# Nanobody mutations against a ribonuclease P protein

The target is the ribonuclease P protein component from Candidatus Berkelbacteria, or possibly one domain of it.

Target sequence: MLAKNNRLRDKKTISYIFKNGKRTNGSFFSLIYLPANENNFKAVFLIAKKVSKKATRRNRIRRLLSEAVRLIQKEKNLPKINLVVRVLFDPKEVKLDNIKKDFEKCFEKLS

Starting nanobody, numbered sequentially along the chain: QVQLVESGGGLVQAGGSLRLSCAASGSIFDIYLMGWYRQAPGKQREVVATSTSIGRTKYADSVKGRFTISRDNDKNTVDLQMNNLKPEDTADYYCRAIERLSDDLPVSYWGQGTQVTVSS

Structure prediction before any mutation:
Amino acid sequence: MLAKNNRLRDKKTISYIFKNGKRTNGSFFSLIYLPANENNFKAVFLIAKKVSKKATRRNRIRRLLSEAVRLIQKEKNLPKINLVVRVLFDPKEVKLDNIKKDFEKCFEKLS
Amino acid sequence: QVQLVESGGGLVQAGGSLRLSCAASGSIFDIYLMGWYRQAPGKQREVVATSTSIGRTKYADSVKGRFTISRDNDKNTVDLQMNNLKPEDTADYYCRAIERLSDDLPVSYWGQGTQVTVSS
């Protein structure tokens, strides 16, 4: 789980980023982002019921995404952005390391 | 992201008919709710008709039986057929789309509006 100060929680802010942010895609998710005002990284991971009707599955996907970003944070600085991660479909048997690499490629393309 | 453009407004005599069309810039297949709203000068915007992605419709009591909302997911349009128009139907008419990012996070999109004037 991301630390509390790295979590994007405000609904108005999340909606604003979704409508106005820059976009790039990973293998099973979309990244929508804007520069952070507070010179930090914040993220939210959104998984709608159309991805999986099982709440336990949606929570597991959320935890995998969060953990992948936390592993990157241990190795290097995260970009100074407010990030909305929208899951597009159930990745099924994806592994944590593959998600980590997917995020790393996405973060390298941010400008 | 959905951009909405309304068309079909104009001047019509009481008792007449008008068809409004709302064109979406992208697919509306997964959009939870599409709707038509109206706002008369100096008044609050009010719901006229809504349609869910599975075809469930609702109408304001003041338009029930006279207006019909139709949603075409293939053409990405939402139309409002307005029959037996009355002067009190005069307003700016707005198309709305609601997209859900999660169970508790709806995001609304609005069109710029189209004006309907019903003369007596």

Every structure and outcome here reflects a computed view of the interface, not a laboratory measurement.

## Design 1: V107S

When V107S is introduced, the predicted complex is much weaker. In the starting sequence, V107 of the binder's CDR3 rests against F18 and K19 on a target helix. With serine there, no reliable binding arrangement emerges, possibly because a small hydroxyl side chain covers the phenylalanine ring poorly. The starting nanobody remains the parent sequence.

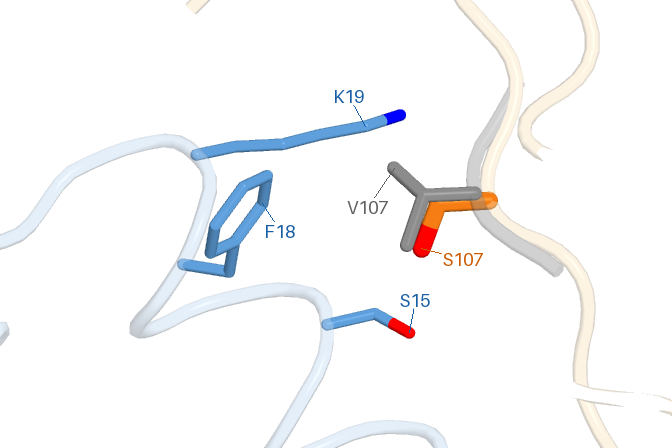
V107S laid onto the earlier design's pose near target S15, F18 and K19, with the old side chain gray, the new one orange and target residues blue. The close-ups each come from a single predicted structure, whose polar contacts are dashed; the text follows the consensus of the predictions, so the two can differ.

## Design 2: V107L

Note on V107L: predicted binding goes down. Leucine keeps the hydrophobic character of valine, yet the model cannot place this variant with confidence either. It fares less badly than serine, which suggests that a nonpolar group helps beside target F18 and that valine's compact, branched shape also matters. V107 stays.

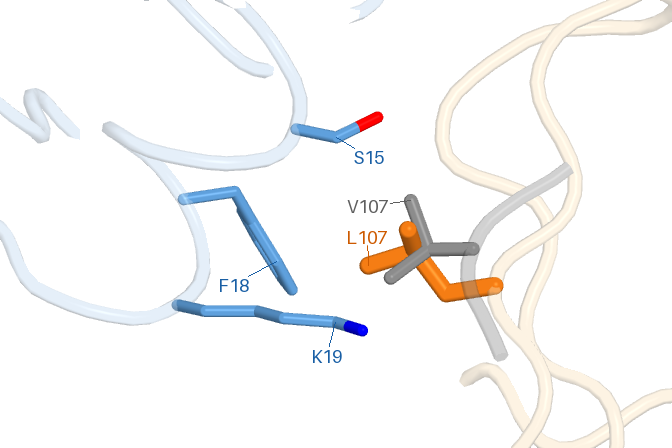
V107L with target S15, F18 and K19.

## Design 3: D104W+Y109W

For binding to the target, D104W+Y109W is predicted to be beneficial. Both positions lie in CDR3. D104 offered only a backbone hydrogen bond to target K11, while W104 keeps that bond and also lies against K11, I14 and L46, spanning a helix and a strand. Y109 contacted target K19, and W109 reaches F18 as well.

The broad indole rings plausibly bury more nonpolar surface, including the carbon stems of the lysines, though neither mutation can be credited alone. Both enter the parent sequence.

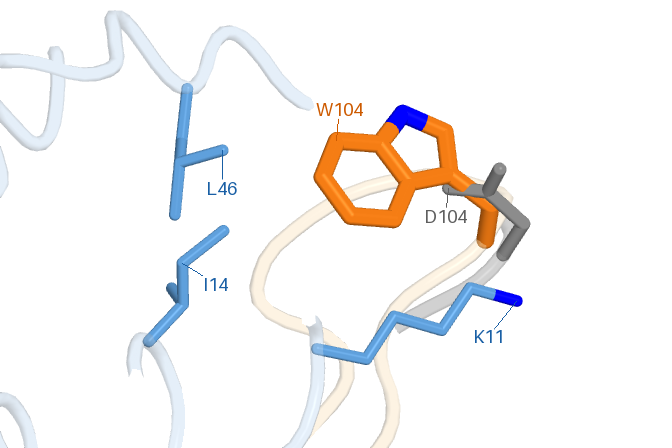
D104W with target K11, I14 and L46.

## Design 4: E99Q

In this model, E99Q renders the binder far less sticky toward the target. E99 in CDR3 forms a salt bridge with R86 on a target strand. Glutamine is similar in size but uncharged, and the variant has no dependable docked position. Loss of the charge pair is a possible cause, although one uncertain structure cannot establish it. The mutation is dropped.

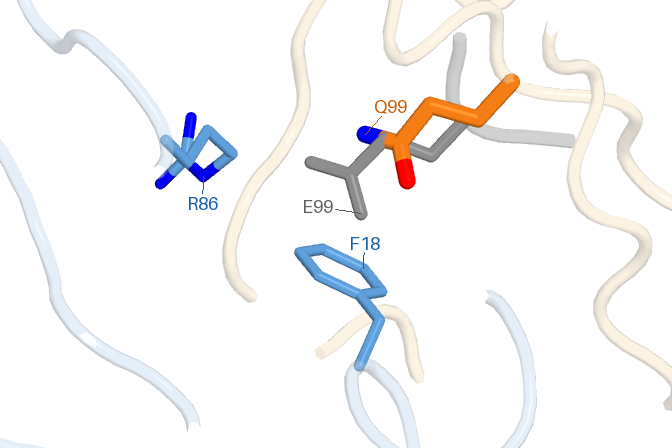
E99Q with target F18 and R86.

## Design 5: I28T+E99Q

The I28T+E99Q variant keeps roughly the predicted affinity of the parent sequence. Q99 gives up the salt bridge to target R86 and settles against F18. Position 28, in CDR1, makes no consistent target contact as either isoleucine or threonine.

The contacts do not explain why this pair fares so much better than E99Q alone, but the result shows that the salt bridge is not indispensable in every context. Neither mutation is kept.

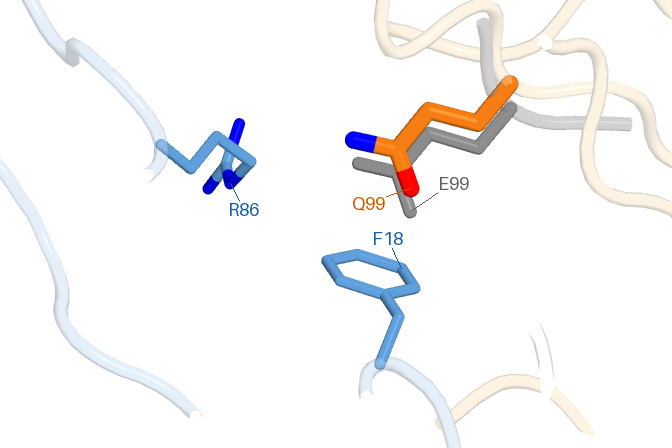
E99Q, from the double mutant, with target F18 and R86.

## Design 6: S102F

On this prediction, S102F would make binding much weaker. S102 in CDR3 only grazes target L46 and A48, where a strand runs into a loop. A phenyl ring might seem suited to these nonpolar neighbors, but the binder no longer docks convincingly. There may be too little room for it, and S102 is retained.

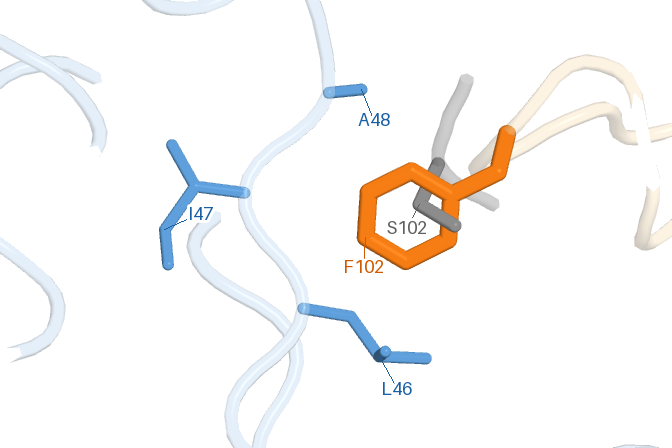
S102F with target L46, I47 and A48.

## Design 7: D103Y

When D103Y is introduced, the modelled complex is weaker. In the parent sequence, D103 of CDR3 leans on target K49 and forms a salt bridge with R58. Tyrosine holds no steady contact with the target. These basic residues appear to suit a short carboxylate better than a neutral ring, and D103 stays.

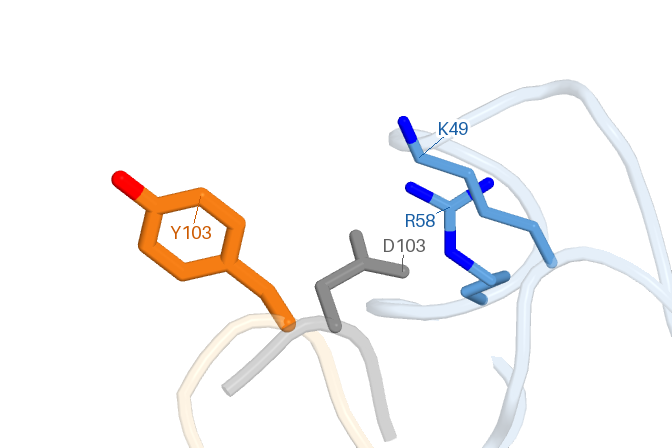
D103Y with target K49 and R58.

## Design 8: L105H

Note on L105H: predicted binding goes down sharply. L105 in CDR3 sits against K11 and I14 on the target helix, next to the binder's W104. Histidine replaces its aliphatic side chain with a flat, polar ring, and the placement of the binder becomes uncertain. The ring probably matches the nonpolar surface of I14 poorly. The parent sequence is unchanged.

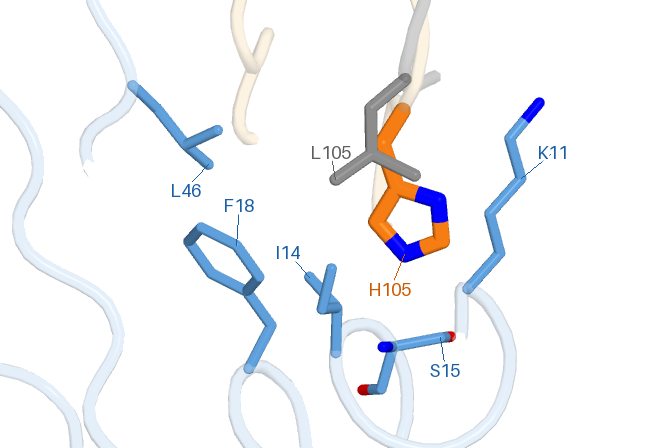
L105H with target K11, I14, S15, F18 and L46.

## Design 9: L105S+W109I

For binding to the target, L105S+W109I is predicted to be very harmful. The mutations shrink both the leucine that meets target K11 and I14 and the tryptophan that covers F18 and K19. No trustworthy complex results. Reduced coverage of the helix is a reasonable explanation, but the loss cannot be divided between the two positions. Both mutations are discarded.

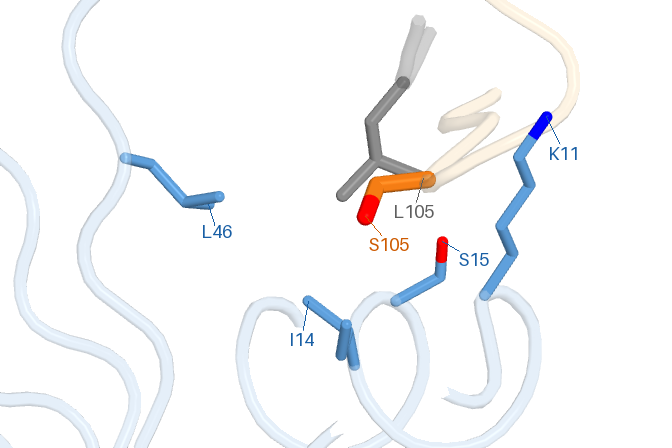
L105S laid onto the earlier design's pose, with target K11, I14, S15 and L46.

## Design 10: S102R

In the prediction, S102R leaves the binder far less sticky toward the target. Serine's light touch on target L46 and A48 gives way to an unresolved binding arrangement. Arginine brings positive charge toward an already basic protein, but neutral phenylalanine also fared badly here, so bulk is the simpler shared explanation. S102 stays.

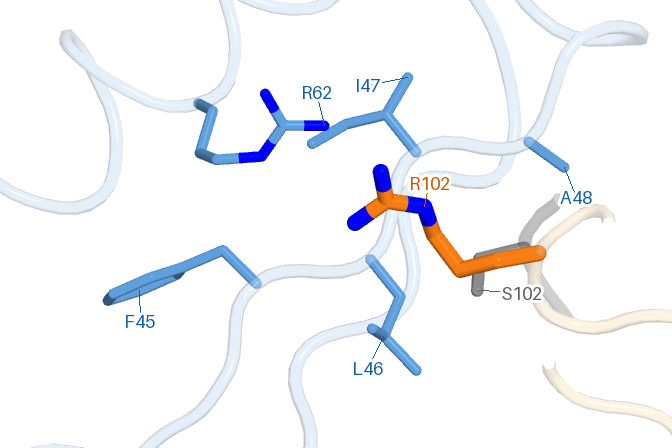
S102R with target F45, L46, I47, A48 and R62.

## Design 11: L105Q

The L105Q variant suffers a large loss of predicted affinity. Glutamine is close to leucine in size, but it would present a polar amide to target I14 and the stem of K11, and the model finds no secure fit. Filling the space is apparently not enough without nonpolar character. The mutation is not adopted.

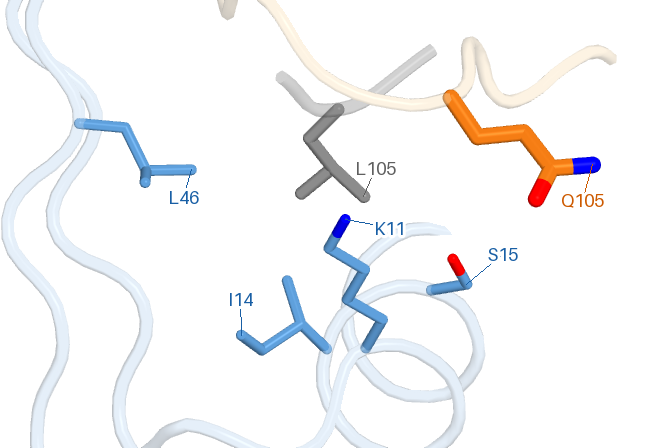
L105Q with target K11, I14, S15 and L46.

## Design 12: L105D

On this prediction, L105D would make binding much weaker. Aspartate could in principle pair with target K11, but no well-defined complex replaces the one in which leucine contacts K11 and I14. A nearby lysine does not necessarily call for an acid, since the binder seems to use its hydrocarbon stem here. L105 is kept.

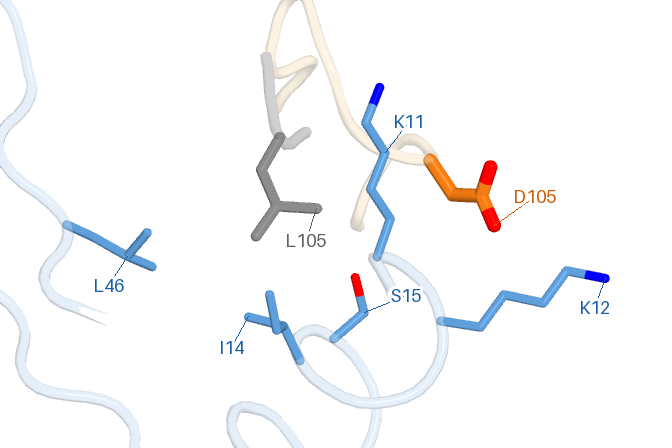
L105D laid onto the earlier design's pose, with target K11, K12, I14, S15 and L46.

## Design 13: L105G

When L105G is introduced, the computed complex is far weaker. Glycine removes the side chain that meets target K11 and I14 and may loosen CDR3, leaving the binder's position in doubt. Because it adds no polar side chain, it suggests that losing leucine's hydrophobic contact is the common problem at this position. The parent sequence stands.

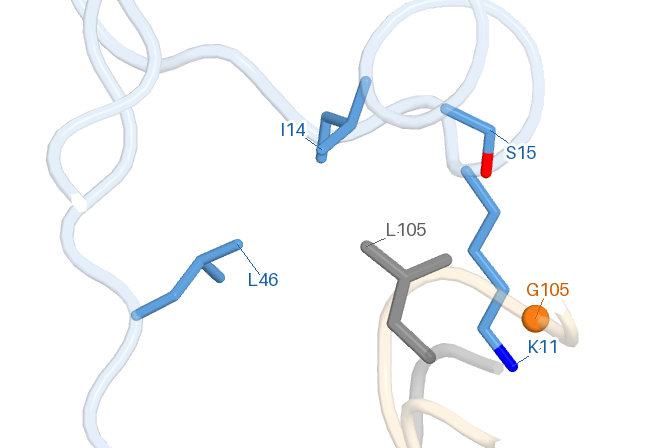
L105G laid onto the earlier design's pose, with target K11, I14, S15 and L46.

## Design 14: D103N

Note on D103N: expected binding goes down. Asparagine preserves the shape of aspartate and its contact with target K49, but the salt bridge to R58 disappears. Elsewhere, the binder's E99 gains packing against target R86, which does not make up the difference. Together with D103Y, this points to negative charge as the useful feature, and D103 remains.

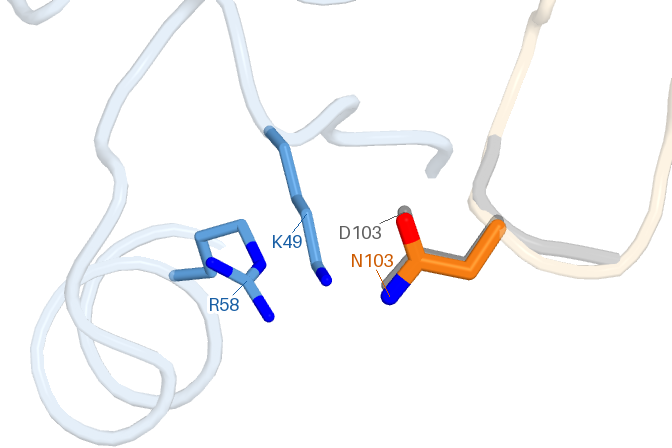
D103N with target K49 and R58.

## Design 15: D103P

For binding to the target, D103P is computed to be very harmful. Proline removes the carboxylate that pairs with target R58 and the side chain that meets K49, and no credible docking is found. It also restricts the backbone, so a distorted CDR3 may explain why it does worse than tyrosine or asparagine. It is not carried forward.

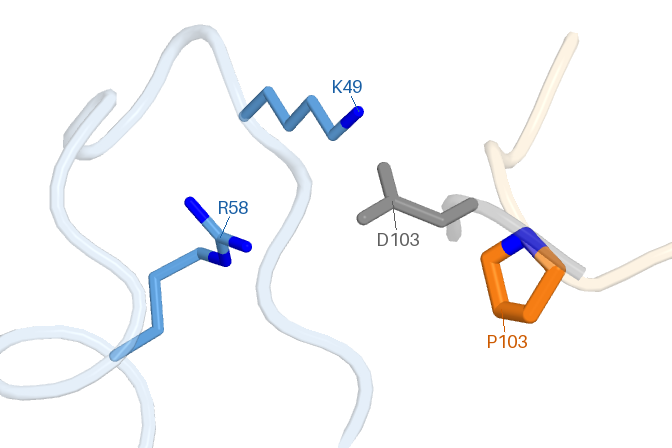
D103P with target K49 and R58.

## Design 16: F29I

In this model, F29I renders the binder stickier toward the target. F29 in CDR1 lies against target R86 and L88, and isoleucine keeps those same partners. The new contacts appear elsewhere: the binder's S27 gains a backbone hydrogen bond to target R86, and its L101 forms a backbone-to-backbone hydrogen bond with target A48.

The smaller hydrophobic side chain may let CDR1 and CDR3 settle closer to the target. F29I joins the parent sequence.

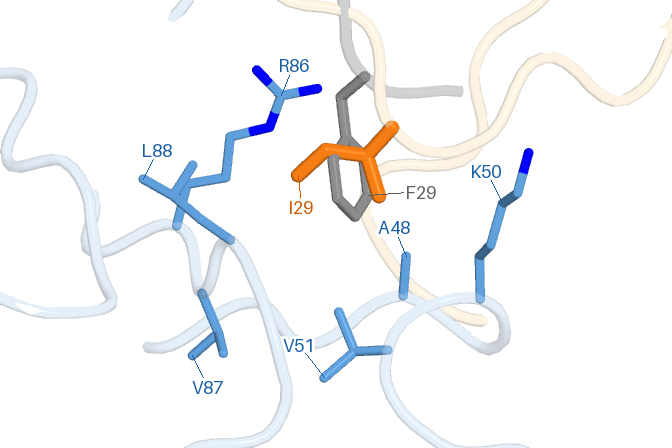
F29I with target A48, K50, V51, R86, V87 and L88.

## Design 17: P106E

The P106E variant gains predicted affinity. Position 106 in CDR3 only brushes target S15, whether it is proline or glutamate, and the binder's D103 loses its packing on target K49. The contacts therefore do not account for the gain. A freer backbone or longer-range attraction to the basic target might contribute. P106E is added to the parent sequence.

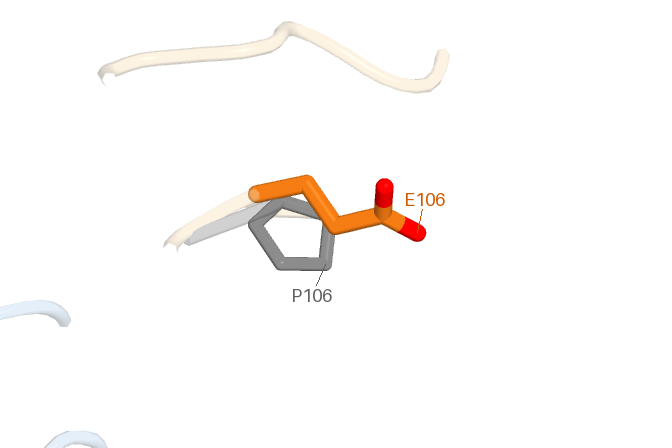
P106E, with no target residue close enough to be drawn.

## Design 18: I28T

On this prediction, I28T would make binding about the same. I28 has only a marginal contact with target R86, and threonine has no steady one. Nearby, the binder's S27 loses its backbone hydrogen bond to R86 and I29 loses its packing on R86 and L88, while L101 gains packing on R86. CDR1 contacts can apparently shift with little net effect. I28 is retained.

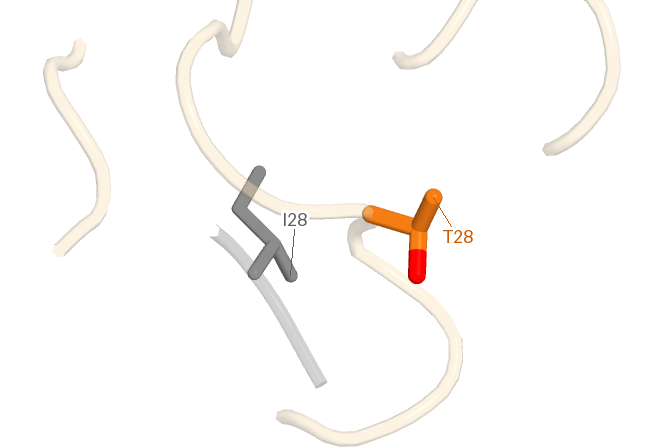
I28T, with the old binder laid onto the new pose and no target residue close enough to be drawn.

## The resulting nanobody

The best design overall is design 17, which carries F29I+D104W+P106E+Y109W. It is predicted to bind far better than the starting nanobody, and its modelled interface is moderately confident.

Final sequence: QVQLVESGGGLVQAGGSLRLSCAASGSIIDIYLMGWYRQAPGKQREVVATSTSIGRTKYADSVKGRFTISRDNDKNTVDLQMNNLKPEDTADYYCRAIERLSDWLEVSWWGQGTQVTVSS

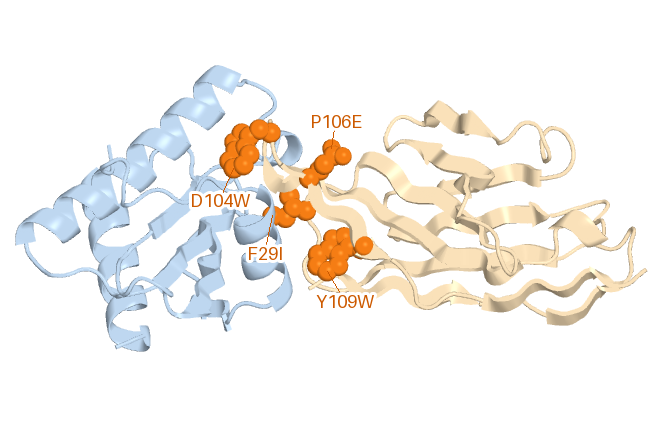
The whole final complex, with the target pale blue, the binder pale orange and the side chains that differ from the start as orange spheres.

## What this target wants from a binder

The predictions favor a CDR3 that lays hydrophobic side chains over the target's K11 to K19 helix and neighboring strand. Binder L105, against target K11, I14 and L46, tolerates none of the polar or smaller replacements tried. V107, beside target S15 and F18, does better than serine or leucine. W104 and W109, favored as a pair, extend the coverage, with W104 reaching target V44 and L46 and W109 lying on F18 and K19. Binder L101, never varied, contacts target F18 and L46 and hydrogen bonds to the backbone of A48.

Acidic side chains are favored at particular sites. The clearest is binder D103, paired with target R58. E99 pairs with target R86, though the evidence for needing that charge is mixed, and E106 is preferred to proline without a clear contact to explain it. In CDR1, the predictions prefer isoleucine to phenylalanine at position 29, against target R86 and L88, while isoleucine and threonine do about equally well in the single comparison at position 28.

The predictions argue against bulky residues at binder position 102, neutral residues and especially proline at 103, and trading the hydrophobic contacts at 105 and 107 for polar ones, even with target lysines close by.